A binder to this site on a bacterial HTH-like domain-containing protein faced a mixed chemical surface. The target's helices presented aliphatic side chains (L38, L44, V58, I65) among lysines (K45, K66, K69), beside a loop carrying the acidic D41. The problem was to cover nonpolar surface without leaving polar groups stripped of water and unpaired.

Target sequence: MTENELGKILREMYDNAPAGDKVANVHLFGVKYASILLENDINLKEIINASGLKPSYVTEISNGIKLSKYVILKC

Starting nanobody: QLQLVESGGGLVQAGGSMRLSCAASRNVRIVMWGWHRQAPGKQRELVAKIMDDKTIYADSVKGRFTISRDNTKNTVYLQMNSLKVEDTAVYYCAATYAETANRYWGQGTQVTVSS

Modelled complex:
């Protein structure tokens, strides 16, 4: 998967989230894609740029990756 | 502008150990650190990456190299054990800044492993 594809997914998850859950869905993105984000030489800036979100949201992605060792996504 | 200052490189005999350090010039929040290397005539490759407490290593260095960080010093380390001649390369540290997501690179430090 490319940074551009990941950024589109992040944008979709963000936009589809209820207003109170916007940041939670950025965390869920980090949980869902943690393996891809960790195992490749991924440029987080390119992901954020492709998503149109504020660059500081890279911190929320990182928090989601941190959670990935404690949680699994529901089906 | 964030600057990364690398140290610890040099000449070492095969089978030896070496520790690289890379410090950020300011006390800023780094969300991801990496070590990369580039041998003559080869592409730059990821050696190790740390994001929070999760670490990833290239297969060629697993079990021999350890990445770690000291948040109080805003510094990342690469402990290299059981060094081989094929580990000879310029080693670059990389850091992703939390506020901008920008990735910054060090100038590189030469590691030479002699037989």
């Amino acid at each position: 998967m490319t940074e551009n594809e990941l950024g589109k997914i992040l944008r979709e998850m963000y936009d589809n989230a209820p207003a109170g859950d916007k940041v939670a869905n950025v965390h869920l993105f980090g949980v869902k894609y943690a393996s891809i984000l960790l195992e490749n030489d991924i440029n987080l800036k390119e992901i954020i740029n492709a998503s149109g979100l504020k660059p500081s949201y890279v911190t929320e992605i990182s928090n989601g990756i941190k959670l990935s060792k404690y949680v699994i996504l529901k089906c | 502008q964030l600057q990364l200052v690398e140290s610890g490189g040099g000449l070492v005999q095969a089978g030896g150990s070496m520790r690289l350090s890379c410090a950020a010039s300011r006390n800023v929040r780094i969300v991801m650190w990496g070590w990369h290397r580039q041998a003559p005539g080869k592409q730059r490759e990821l050696v190790a990456k740390i994001m929070d407490d999760k670490t990833i290593y290239a297969d060629s260095v697993k079990g021999r190299f350890t990445i770690s960080r000291d948040n109080t010093k805003n510094t990342v380390y690469l402990q290299m054990n059981s060094l081989k001649v094929e580990d000879t390369a310029v080693y670059y540290c990389a850091a992703t800044y939390a506020e901008t997501a920008n990735r910054y690179w060090g100038q590189g430090t030469q590691v030479t492993v002699s037989s």

Each candidate carried one swap in the working design, the highest-ranked nanobody up to that point. All structures, and all gains or losses in binding, were computed rather than measured. Numbering runs sequentially along each chain and follows no antibody scheme.

## Candidate 1: N102Y

Predicted affinity after N102Y stood below that of the starting design. In CDR3, N102 had hydrogen-bonded to target K45. The tyrosine could not be placed reliably, so loss of that bond was only a plausible explanation. Asparagine was retained.

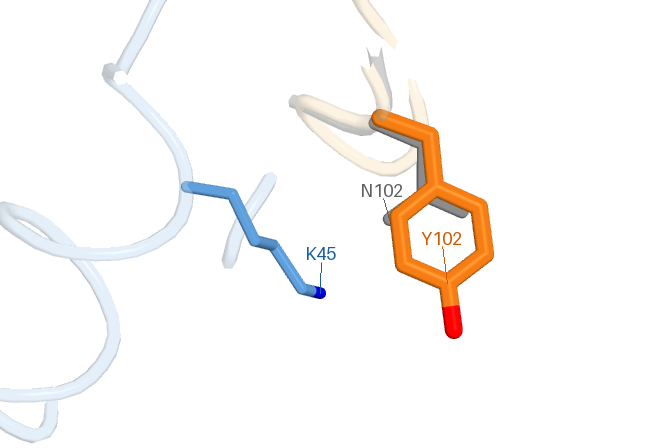
N102Y beside target K45, with the old side chain in gray, the new one in orange and the target in blue. Here and below, any dashes link polar atoms that lie close in one sampled model; the text counts only contacts that most of the models share.

## Candidate 2: I56Y

With I56Y, the binder outperformed the working design in the calculations. Both side chains at this CDR2 position lay against target L38 and E39, although binder D52 lost its hydrogen bond to target S62. The broad ring may have covered the patch better than isoleucine. The swap was carried forward.

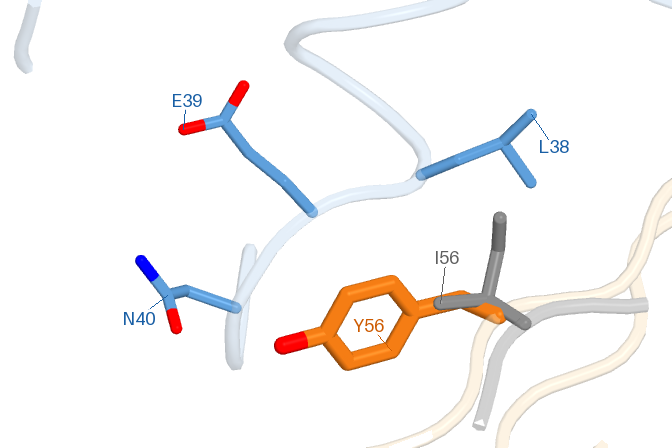
I56Y with target L38, E39 and N40.

## Candidate 3: K49L

In the presence of K49L, modelled binding appeared diminished. K49 in CDR2 had donated hydrogen bonds to the backbone of target L37, L38 and N40, where a helix gave way to a loop. Leucine kept the contact with L38 but had no ammonium group to offer those carbonyls, which probably explained the loss. Lysine stayed.

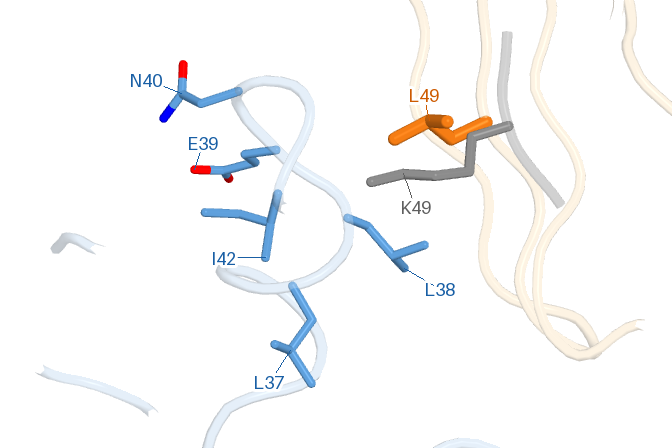
K49L with target L37 through N40 and I42.

## Candidate 4: N102Q

The N102Q variant was predicted to bind neither more strongly nor more weakly than the working design. The longer amide preserved the hydrogen bond to target K45, while the backbone bond from binder T100 to that residue disappeared at no evident net cost. The swap was not adopted.

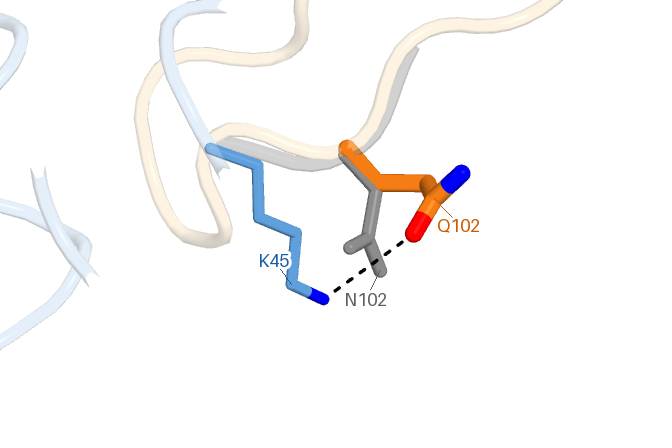
N102Q beside target K45.

## Candidate 5: R29P

With R29P introduced, computed affinity held steady. R29 in CDR1 had only grazed target T59 and N63, and proline made no persistent contact, so there was apparently little to lose in this background. Arginine remained.

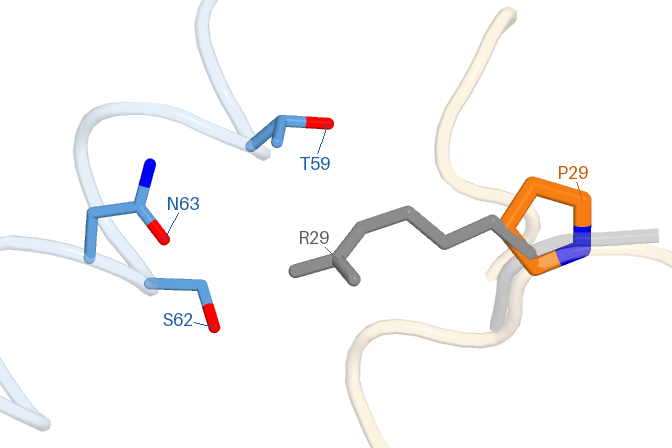
R29P with target T59, S62 and N63.

## Candidate 6: Y97D

Y97D was expected to strengthen the complex. Either residue at this CDR3 position merely brushed target V58, so direct contacts did not explain the gain. Elsewhere, binder D52 gained a salt bridge to target K66, binder E99 formed a main-chain hydrogen bond with target S56, and binder M51 shifted from target L44 to L38. The swap may therefore have altered how the loops settled on the target. It joined I56Y in the working design.

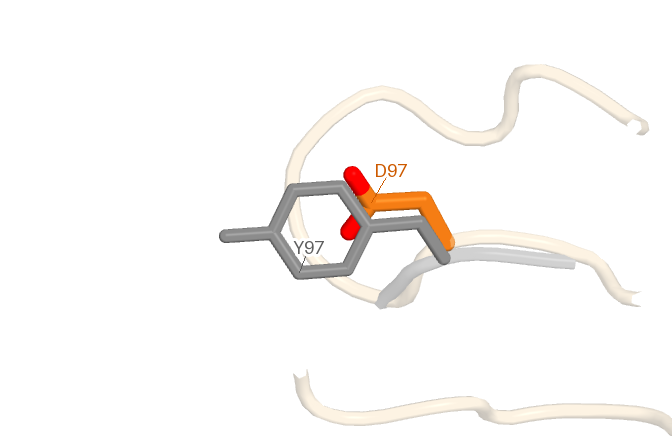
Y97D, with no target residue near enough to be drawn.

## Candidate 7: E99D

Predicted affinity after E99D stood level with that of the working design. The hydrogen bond between this CDR3 residue and target S56 involved only backbone atoms, which was presumably why a shorter acid was tolerated. Glutamate was kept.

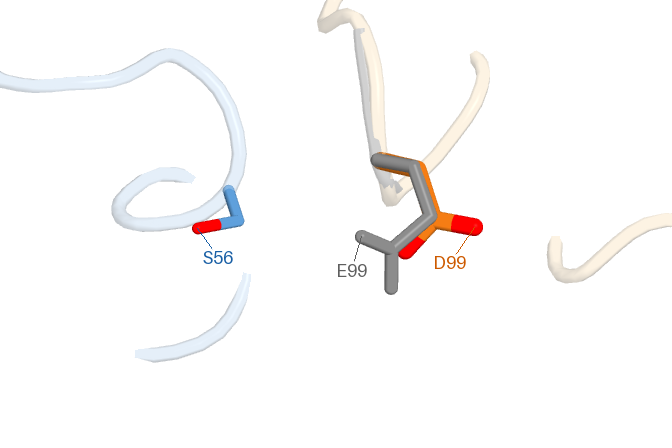
E99D beside target S56.

## Candidate 8: A98V

The A98V binder was computed to underperform the working design. Like alanine, valine at this CDR3 position made only glancing contact with target P55, S56, V58 and T59. However, the hydrogen bonds from binder R29 (by then engaged) to target T59 and from binder E99 to target S56 were lost. The added bulk may have displaced the surrounding loops, and alanine stayed.

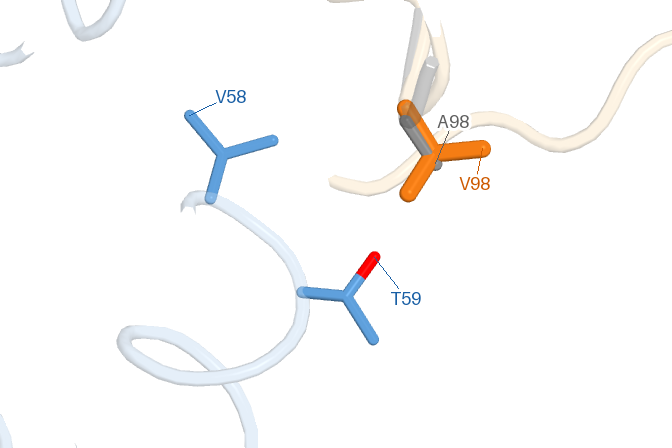
A98V with target V58 and T59.

## Candidate 9: Y56R

With Y56R present, binding appeared diminished in the model. Arginine still rested on target L38 and E39 but formed no salt bridge with the glutamate. Binder M51 moved from target L38 back to L44, and binder D52 lost its salt bridge to target K66. A flexible, charged chain apparently supported CDR2 less well than a ring. Tyrosine was retained.

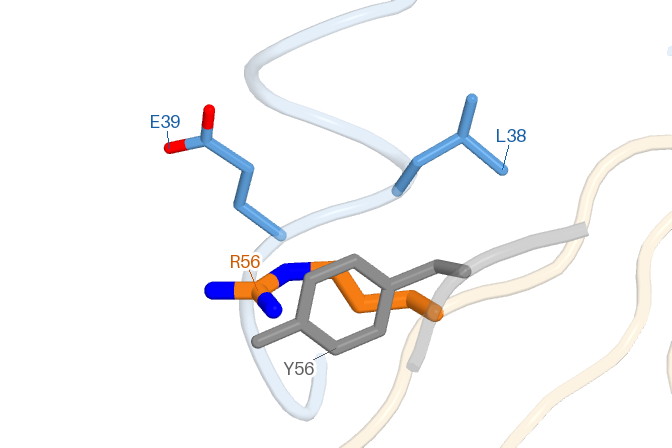
Y56R with target L38 and E39.

## Candidate 10: A101E

The A101E variant was predicted to be a far weaker binder than the working design. A101 in CDR3 had nestled against target K45 and V58, whereas glutamate could not be positioned with confidence. Despite the nearby lysine, the spot probably lacked room for a larger, charged group. The swap was discarded.

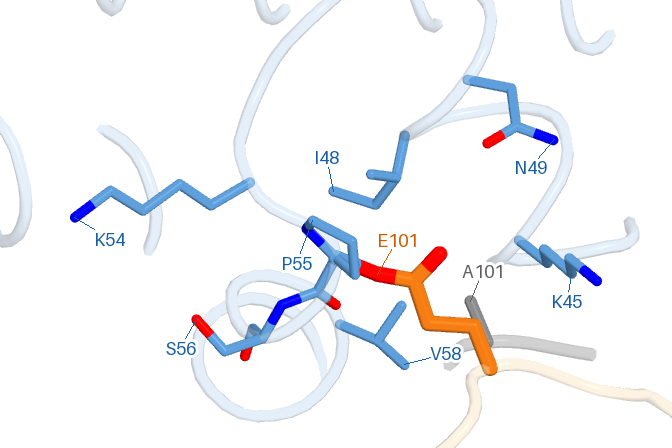
A101E among target residues including K45, P55, S56 and V58.

## Candidate 11: R103K

With R103K introduced, computed affinity fell. Both residues at this CDR3 position formed a salt bridge with target D41, so the contacts alone did not account for the drop. Arginine's planar guanidinium may have matched the carboxylate better than lysine's ammonium did. R103 stayed.

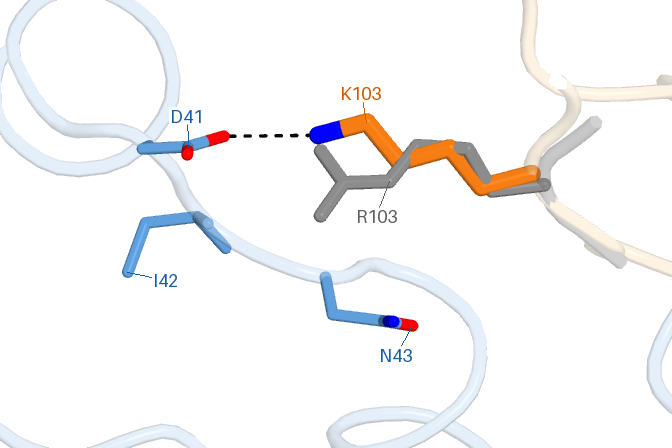
R103K with target D41, I42 and N43.

## Candidate 12: R103H

R103H was expected to weaken the complex. Histidine, shorter and mostly neutral, gave up the salt bridge to target D41 and scarcely reached target N43. Binder M32 also left target L44, and binder K49 lost its bond to the target L38 backbone. A new hydrogen bond from binder H36 to D41 and contact between binder A101 and target P55 apparently did not compensate. Arginine was again kept.

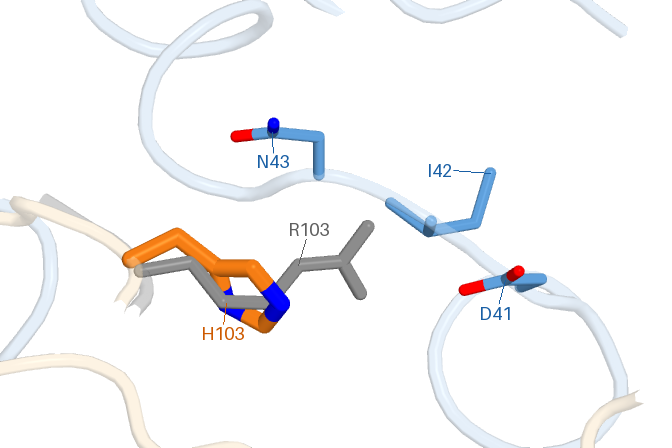
R103H with target D41, I42 and N43.

## Candidate 13: K54L

Predicted affinity after K54L stood above that of the working design. In CDR2, K54 had lain against target L38 and I65; leucine kept both contacts and also met target K69. It probably suited this aliphatic patch better, and removing a positive charge beside K69 may have helped. The swap was carried forward with I56Y+Y97D.

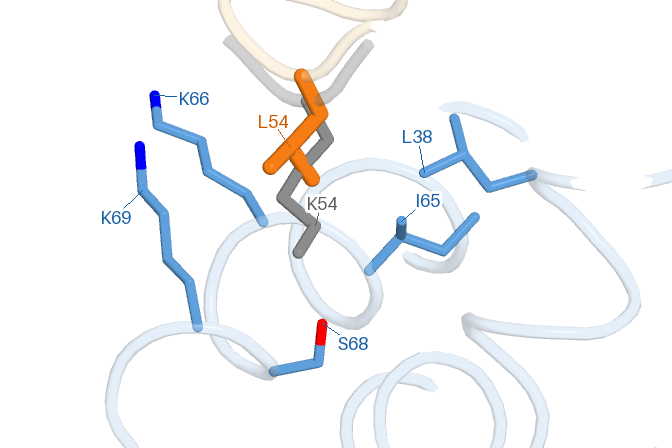
K54L with target L38, I65, K66, S68 and K69.

## Candidate 14: A98Y

With A98Y, the binder underperformed the working design by a wide computed margin. The backbone of A98 had by this stage formed a hydrogen bond to target T59, and tyrosine replaced it with simple packing. Binder R29 also lost its bond to T59, and binder V31 came off target V58, suggesting that the ring wedged CDR1 away. Alanine remained.

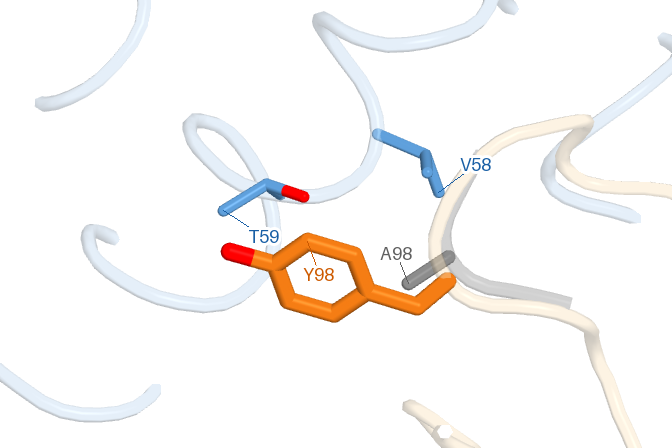
A98Y with target V58 and T59.

## Candidate 15: Y56F

In the presence of Y56F, modelled binding appeared unaffected. Phenylalanine covered target L38 and E39 as tyrosine had, implying that the ring mattered and the hydroxyl was dispensable. The working design kept tyrosine.

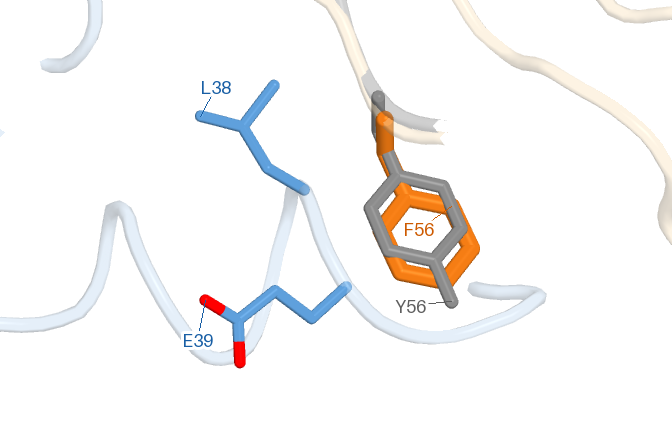
Y56F with target L38 and E39.

## Candidate 16: A98F

The A98F variant was predicted to bind far more weakly than the working design. Like tyrosine, phenylalanine leaned on target T59 in place of the backbone hydrogen bond, and binder R29 and V31 again lost their respective contacts with target T59 and V58. The shared result pointed to ring bulk as the cause. The swap was not adopted.

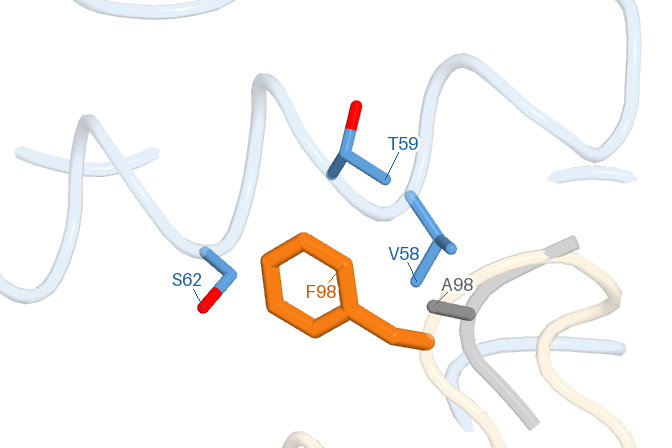
A98F with target V58, T59 and S62.

## The resulting design and the preferences of the site

The best design was K54L+I56Y+Y97D. It ranked far above the start in predicted binding, and its interface was modelled with confidence.

Final nanobody: QLQLVESGGGLVQAGGSMRLSCAASRNVRIVMWGWHRQAPGKQRELVAKIMDDLTYYADSVKGRFTISRDNTKNTVYLQMNSLKVEDTAVYYCAATDAETANRYWGQGTQVTVSS

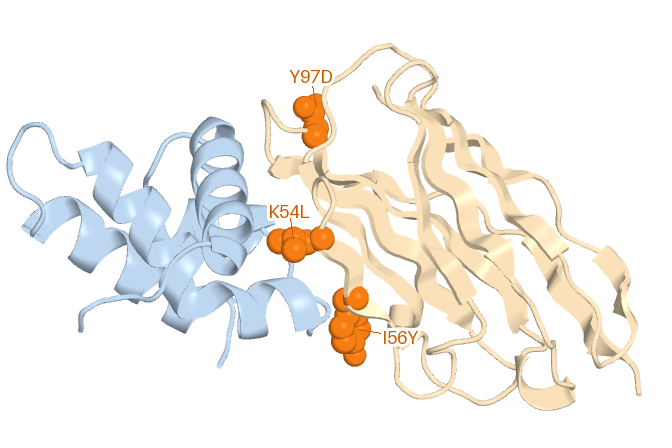
The final complex, with the target in pale blue, the binder in pale orange and the side chains that differ from the start as orange spheres.

In CDR2, the predictions favored nonpolar cover for target L38 and I65, supplied by binder M51 and L54, and an aromatic ring at position 56 over target L38 and E39. Tyrosine or phenylalanine served there, whereas isoleucine and arginine ranked below tyrosine. Position 49 favored lysine, able to bond to the target backbone, over leucine. Binder D52 and D53 paired with target K66 and K69, and binder V31 and M32 covered target V58 and L44, although these four, like M51, were never varied.

In CDR3, the predictions favored arginine at 103 opposite target D41, an amide at 102 for target K45, and aspartate over tyrosine at 97, probably for indirect reasons. Position 99 accepted either acid. Alanine was preferred at 98 and 101, near target T59 and V58. The swaps to avoid were those that removed the donor at 49, replaced the arginine at 103 or put tyrosine at 102, along with added bulk at 98. Aromatic rings at 98 and glutamate at 101 carried the largest predicted penalties.